# Side-chain changes in a minibinder against a MerR family regulator

The binder covered a patch of helices and adjoining loops on its target, a MerR family transcriptional regulator from Gammaproteobacteria. This surface combined aromatic and aliphatic side chains with exposed backbone groups and charges of both signs.

Target sequence: MNAETQTTHTISDLARDFDITTRTIRFYEEAGLLEPRREGQQRIYTDADRVKLKLILRGKRLGFSLAESRDIIEMYDPSSGNERQLNALLSKIRERREQLNDQMRELQLMQVELDEAEQRCLDAMNH

Starting minibinder, 86 residues: SGEELEAGTREFYRLLRQAIRNNREEYERFRRATRGSSDRAEIRAAAAEFINVLLNVVHFEGEQMSDVAEDLFMNLAKAIRDRYIR

In silico complex, binder last:
């Protein structure tokens, strides 16, 4: 796509685009999830690196550990059919969604019980 | 500055204690393996697992973490790797 032809990004470009610090991006490099090419003192990130960072940050929001994010990144291959990698990602997302749905149900039940307990206390104080 | 170092060190220990509480099985496996096991593969696996606990603290908290505390987590992770994995 020629209109989007920026195929390389600086660390500052990525930090701005994702609203994170450059220190966070360097952490993911040190942890082995990003491997930018070096040109002198500059780190050069490709569109593939940008996709990896996006996957890491999405996974973080969903509560995926660093190891889980690494697994998803290692399955990502933009040069071939990604059906196996995409199915693995979907499976992990569905699993996490089920866990979140269960947690939400428990919190909702607790809120109902707390509301009822509060009302009983208020009724008692009114005599 | 010296005040930043002290504050970051307190932050590091607070977060470390929290991580150990939330990951007690990983921590206890690491503790037992490094104190009592003669199986190098067991030691290496337990150390790698606990390193992952430390890296997850930075992964989830790093945007709110001071530079000092982050450096302490990364230095601790590196020290464990150097001693038990390399």
């Amino acid at each position: 796509m020629n209109a989007e032809t920026q195929t390389t990004h600086t660390i500052s470009d990525l930090a701005r685009d994702f609203d994170i610090t450059t220190r966070t991006i360097r952490f993911y490099e040190e942890a082995g999830l990003l491997e930018p090419r070096r040109e002198g003192q500059q780190r050069i990130y490709t569109d593939a690196d940008r996709v990896k960072l996006k996957l890491i940050l999405r996974g973080k929001r969903l509560g995926f550990s660093l190891a889980e994010s690494r697994d998803i990144i290692e399955m990502y291959d933009p040069s071939s059919g990604n059906e196996r990698q995409l199915n693995a990602l979907l499976s992990k997302i569905r699993e996490r969604r089920e866990q979140l749905n269960d947690q939400m149900r428990e919190l909702q039940l607790m809120q109902v019980e707390l509301d009822e307990a509060e009302q009983r206390c208020l009724d008692a104080m009114n005599h | 500055s010296g005040e930043e170092l002290e504050a970051g060190t307190r932050e590091f220990y607070r977060l470390l204690r929290q991580a150990i509480r939330n990951n007690r099985e990983e921590y206890e496996r690491f503790r037992r393996a490094t104190r009592g096991s003669s199986d190098r593969a067991e030691i290496r696996a337990a150390a790698a697992e606990f390193i992952n606990v430390l890296l997850n603290v930075v992964h989830f908290e790093g945007e709110q973490m001071s530079d000092v505390a982050e450096d302490l987590f990364m230095n601790l992770a590196k020290a464990i790797r150097d001693r038990y994995i390399r």

All structures and shifts in binding described here came from computation, not from measurement. Each trial made one change to the binder and was compared with the baseline, the best design up to that point.

## Trial 1: K78R

The K78R change was predicted to help binding. On binder helix 4, the lysine had only grazed target E30, whereas the arginine formed a salt bridge with it. Arginine reaches slightly farther and spreads its charge over a broad, flat group, which may have suited this spot, although a new contact alone does not establish the cause of a gain. K78R was carried forward.

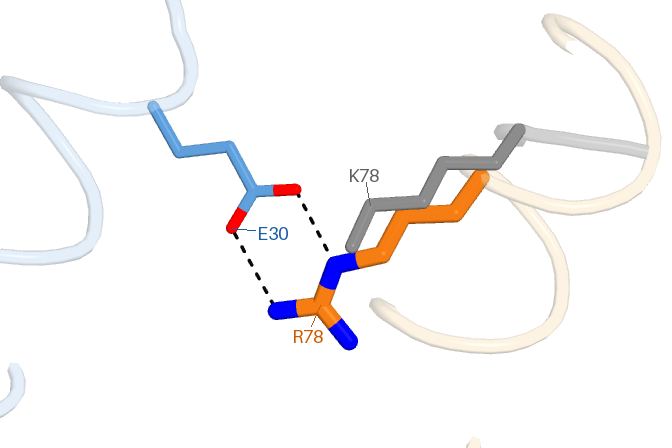
K78R beside target E30, with the old side chain in gray, the new one in orange and the target residue in blue. Only one of the repeated predictions is pictured each time, with dashes for its possible hydrogen bonds; the description keeps to bonds found in a majority of the models.

## Trial 2: N52E

Predicted affinity following N52E turned out higher. The asparagine, on binder helix 3, had made no lasting contact with the target, while the glutamate formed a salt bridge with target R70. A negative charge near that arginine plausibly accounted for the gain. N52E joined K78R in the baseline.

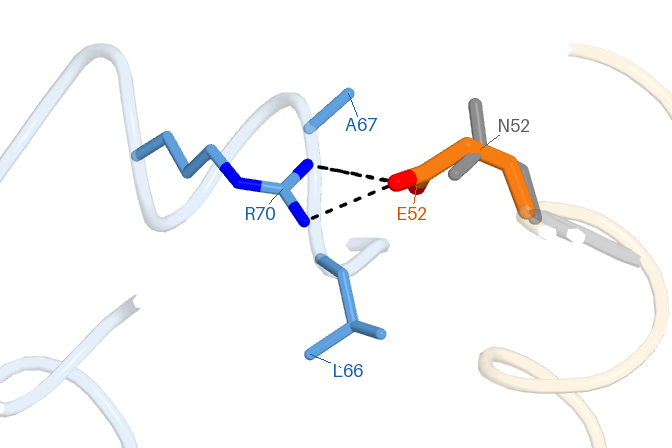
N52E with target L66, A67 and R70.

## Trial 3: M74R

Modelled binding with M74R worsened sharply. The methionine on binder helix 4 had rested against target F27 and E30, and the arginine variant could not be placed reliably on the target. A positive charge might look attractive near E30, but the position probably needed a nonpolar side chain against the F27 ring. M74 stayed.

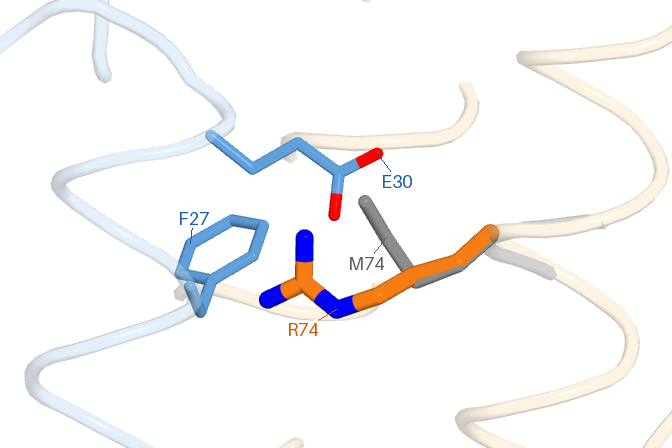
M74R laid onto the baseline pose, with target F27 and E30.

## Trial 4: R78Y

With R78Y, predicted binding went down. The salt bridge to target E30 gave way to a hydrogen bond from the tyrosine, and binder M74, a turn away on helix 4, lost its packing against E30. The bulky ring may have disturbed the fit of its neighbor. The baseline kept R78.

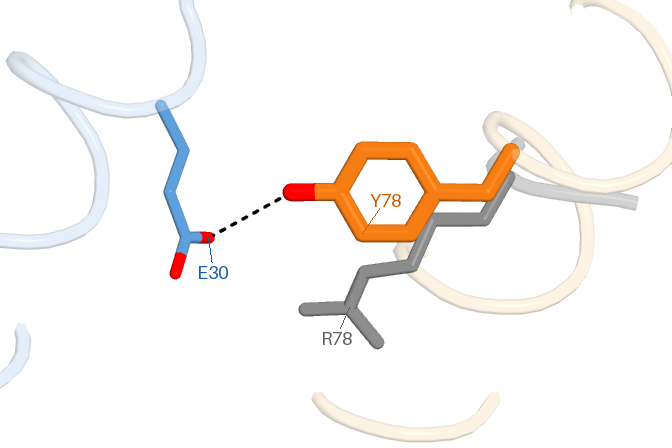
R78Y beside target E30.

## Trial 5: L55K

The modelled interaction made by the L55K variant lost much of its strength against the baseline. The leucine on binder helix 3 had lain against target F27, and with lysine no dependable arrangement of the complex emerged. A likely reason was the cost of drawing a charged group out of water and into a nonpolar patch. L55 was retained.

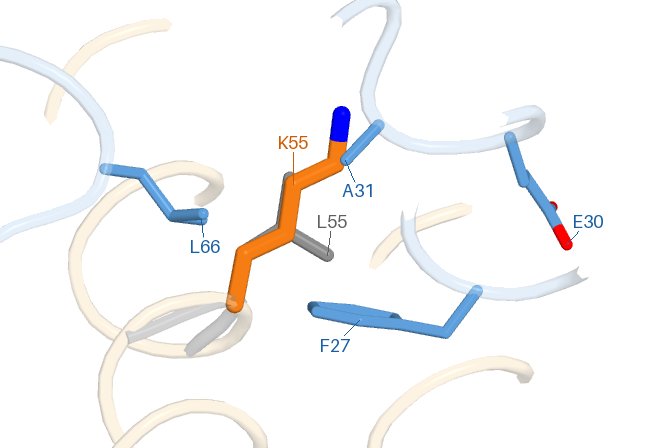
L55K superimposed on the baseline pose, with target F27, E30, A31 and L66.

## Trial 6: V58A

V58A was computed to be strongly unfavorable for binding the target. The valine, also on binder helix 3, had packed against target F27, but the alanine variant had no well-defined bound position. Alanine favors helices, so the loss more likely came from removing nonpolar bulk beside the aromatic ring. The change was dropped.

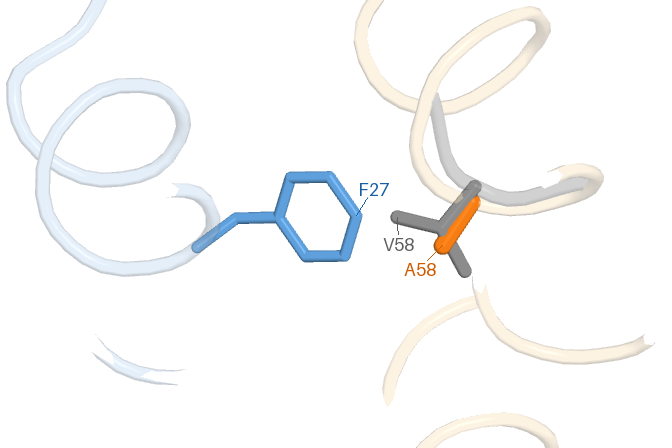
V58A laid onto the baseline pose, with target F27.

## Trial 7: F60Y

The F60Y change was neutral for predicted binding. The phenylalanine on binder helix 3 had covered the target loop residues G63, F64 and S65. Tyrosine still packed against G63 and F64, and it added hydrogen bonding to the backbone from G63 to S65. Such bonds replace ones made with water, which may explain why they brought no clear benefit. The baseline kept F60.

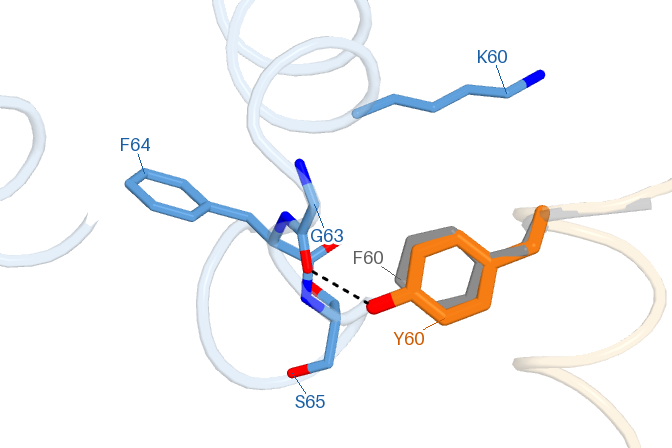
F60Y with target K60, G63, F64 and S65.

## Trial 8: H59M

Computed affinity following H59M turned out far lower. From binder helix 3, the histidine had nestled among target F27, Y28, K60, S65 and L66. It had also made hydrogen bonds to target Y28, to the backbone of target F64 and, through its own backbone, to target K60.

The methionine variant gave no trustworthy model of the complex. Methionine is of similar size, but it presumably could not replace a flat ring that supplied both packing and directional polar bonds. H59 stayed.

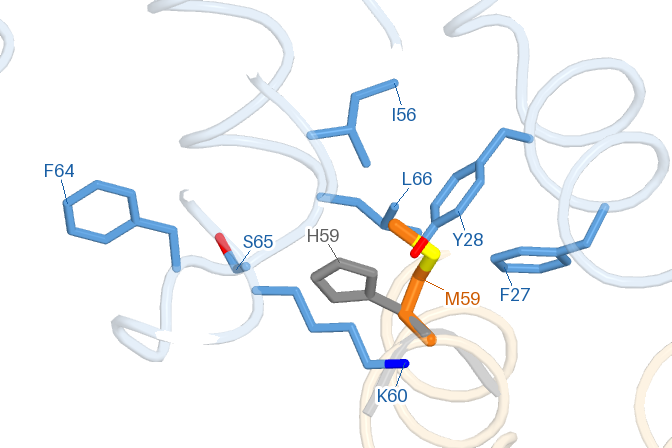
H59M overlaid on the baseline pose, with target F27, Y28, I56, K60, F64, S65 and L66.

## Trial 9: N56Y

Predicted binding with N56Y worsened greatly. The asparagine on binder helix 3 had touched target L66 and hydrogen-bonded to its backbone, whereas the placement of the tyrosine variant was uncertain. A short amide must sit close to a backbone to bond with it, so there was probably too little room for a large ring. N56 was kept.

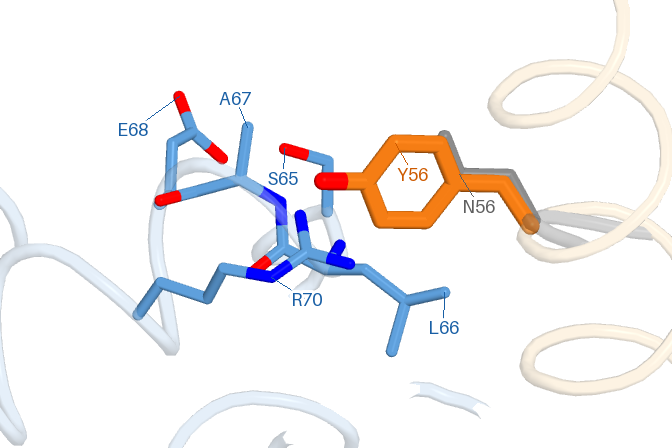
N56Y laid onto the baseline pose, with target S65, L66, A67, E68 and R70.

## Trial 10: L55V

With L55V, modelled binding went down. The valine on binder helix 3 kept the leucine's contact with target F27 and also packed against target L66, so the contacts did not explain the loss. Valine's branching near the backbone makes it less suited to helices, but that was only a possible cause. The baseline was unchanged.

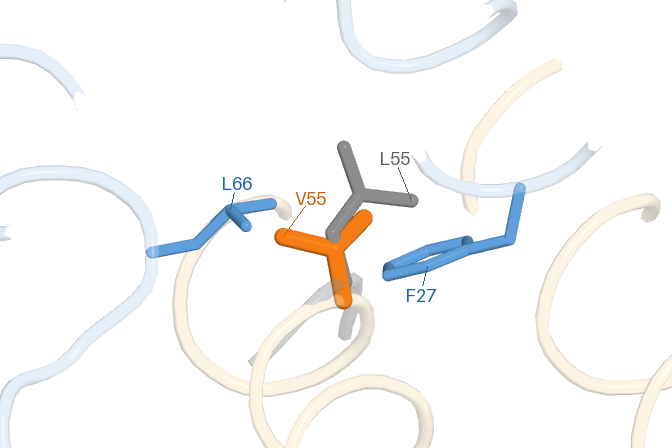
L55V with target F27 and L66.

## Trial 11: D67V

The interaction made by the D67V variant kept roughly the predicted strength of the baseline. The aspartate on binder helix 4 had both packed against target R23 and formed a salt bridge with it, and valine preserved only the packing. The charge pair apparently added little, perhaps because binder E70 also paired with R23. With no gain, D67 stayed.

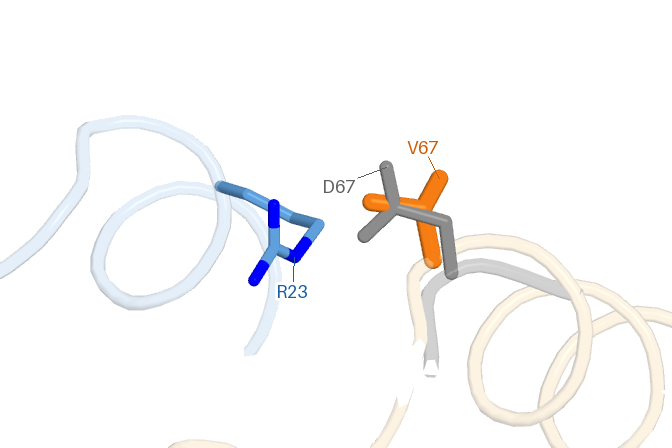
D67V beside target R23.

## Trial 12: R78D

R78D had no clear effect on computed binding to the target. The aspartate on binder helix 4 gave up the salt bridge to target E30 and found no stable contact in its place. That bridge therefore could not fully explain trials 1 and 4, and the contacts left it unclear why aspartate matched arginine when lysine and tyrosine had not. R78 remained in the baseline.

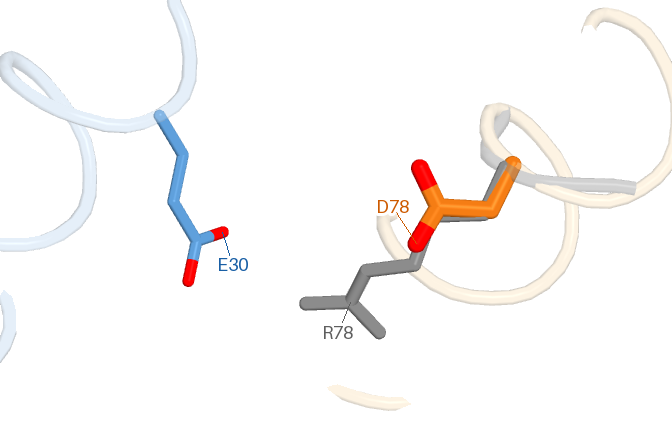
R78D beside target E30.

## Trial 13: D67P

The D67P change was predicted to be neutral for binding. Like valine, proline lay against target R23 without the aspartate's salt bridge. Proline usually disrupts a helix, but this position sat at the beginning of binder helix 4, where its missing backbone hydrogen probably mattered little. The change was not carried forward.

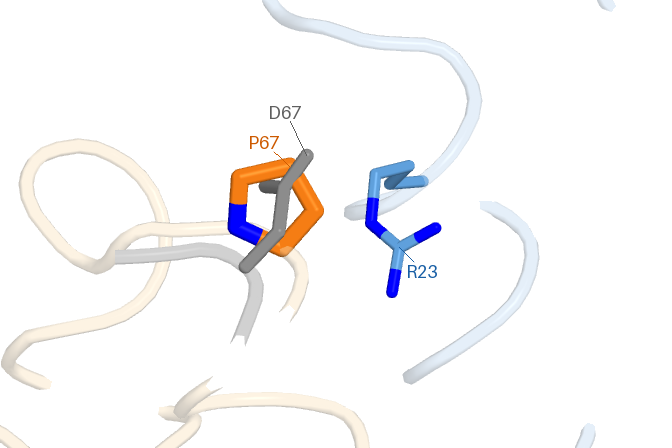
D67P beside target R23.

## Trial 14: E70F

Predicted affinity following E70F turned out higher. The glutamate on binder helix 4 had met target R23 through both packing and a salt bridge, and phenylalanine kept only the packing. Elsewhere, binder E63 gained packing against target T21, and the backbone of binder M65 gained a hydrogen bond to R23, while binder D67 stopped packing against R23.

An aromatic ring can lie along an arginine and interact favorably with its positive charge. The gain may have come from that pairing, from the adjustments around it, or from both. E70F joined N52E and K78R in the baseline.

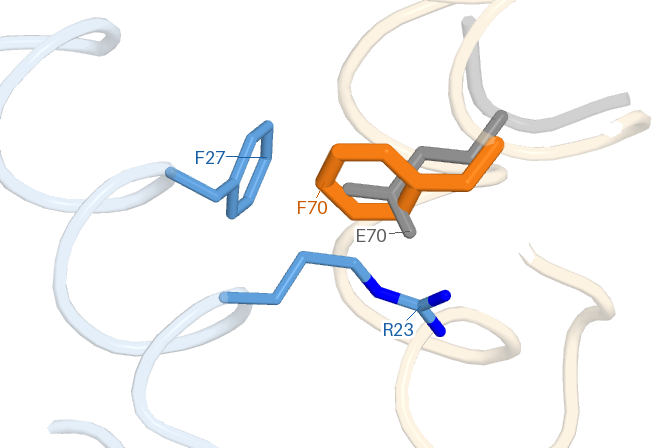
E70F with target R23 and F27.

## Trial 15: E52D

Modelled binding with E52D held. The shorter aspartate on binder helix 3 lost the salt bridge to target R70 and had no persistent contact, and binder N56 no longer packed against target L66. Read alongside trial 2, this suggested that a negative charge in the vicinity mattered more than a particular bridge. E52 was kept.

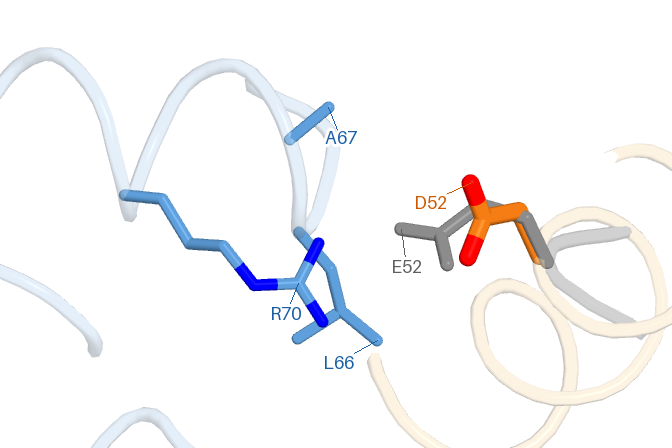
E52D with target L66, A67 and R70.

## Trial 16: L55V

When L55V was tried on the baseline containing F70, predicted binding stayed about level. Valine again touched target F27 and L66, where leucine had touched F27. Meanwhile, binder E52 lost its salt bridge to target R70, and binder N56 and M74 lost their packing against target L66 and E30, respectively.

These contacts did not explain why the change fared better than in trial 10. The pair of trials showed that an outcome on one baseline need not repeat on another. L55 stayed.

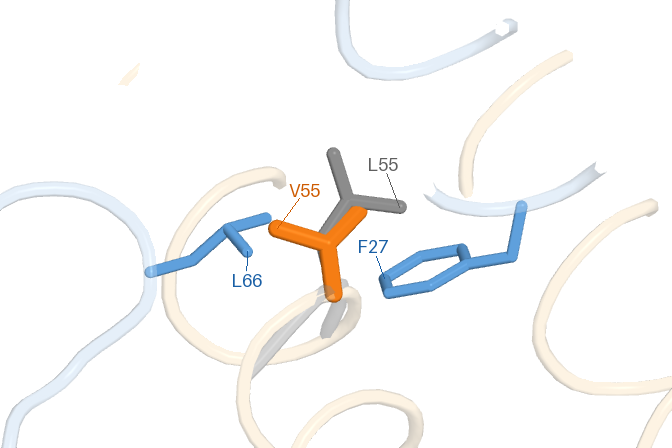
L55V beside target F27 and L66.

## Trial 17: L55G

The interaction made by the L55G variant kept about the same computed strength as the baseline. Without the leucine side chain to lean on target F27, the position only brushed F27 and L66. Binder E52 gained a hydrogen bond to the backbone of target A67, and binder R78 gained packing against target E30, which may have offset the loss. The baseline again kept L55.

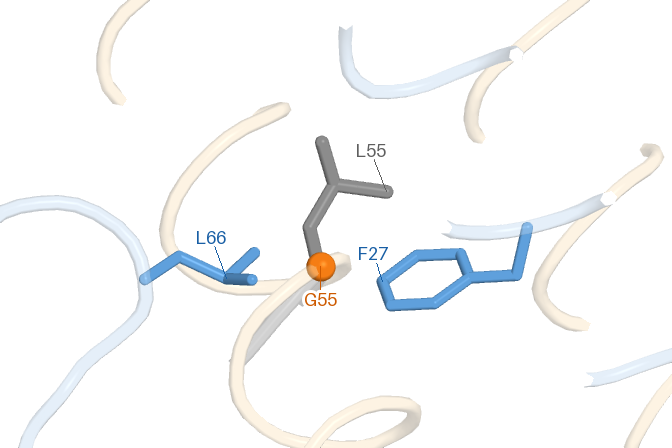
L55G with target F27 and L66.

## Trial 18: V58I

V58I had essentially no effect on predicted binding to the target. Isoleucine on binder helix 3 sat against target F27 as valine had, while binder N56 lost its packing against target L66. Together with V58A, this suggested that the position needed at least the bulk of valine and gained nothing from slightly more. V58 was retained.

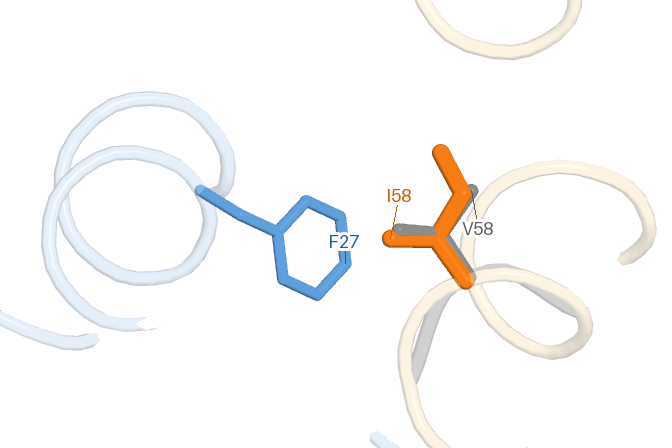
V58I beside target F27.

## The final design and what the target wanted

The best design overall came from trial 14 and carried N52E, E70F and K78R. Its predicted binding was far better than that of the starting design, and its interface was modelled with confidence.

Final sequence: SGEELEAGTREFYRLLRQAIRNNREEYERFRRATRGSSDRAEIRAAAAEFIEVLLNVVHFEGEQMSDVAFDLFMNLARAIRDRYIR

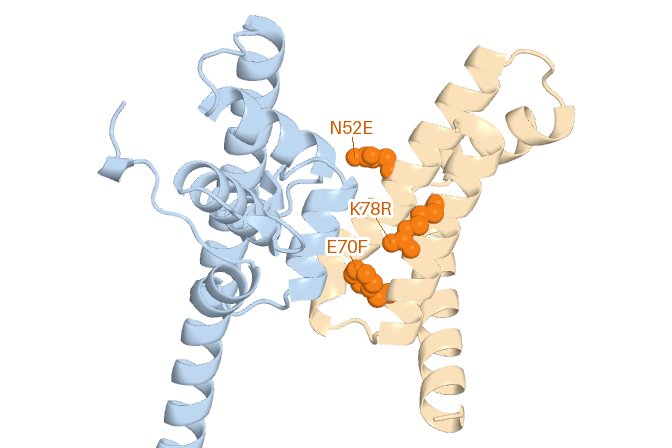
The whole final complex, with the target in pale blue, the binder in pale orange and the side chains that differ from the start as orange spheres.

The predictions favored nonpolar cover for target F27, supplied by valine or isoleucine at binder position 58 and methionine at 74. Along the target's G63 to L66 stretch, they favored a binder with histidine at 59 and a compact asparagine at 56, each combining packing with hydrogen bonding, and accepted either phenylalanine or tyrosine at 60. Binder E63 hydrogen-bonded to target T21 and T24, but its importance was not tested.

Around that core, the predictions favored phenylalanine at binder position 70 against target R23 and an acidic residue at 52 near target R70. Arginine at binder position 78 did better than lysine or tyrosine beside target E30, although aspartate did about as well. Binder position 67 was tolerant, as was 55 toward smaller residues once F70 was present, and individual salt bridges were often dispensable.

The largest predicted losses marked what to avoid in the binder: a positive charge at 55 or 74, too small a side chain at 58, a bulky ring at 56, and the loss of the polar ring at 59.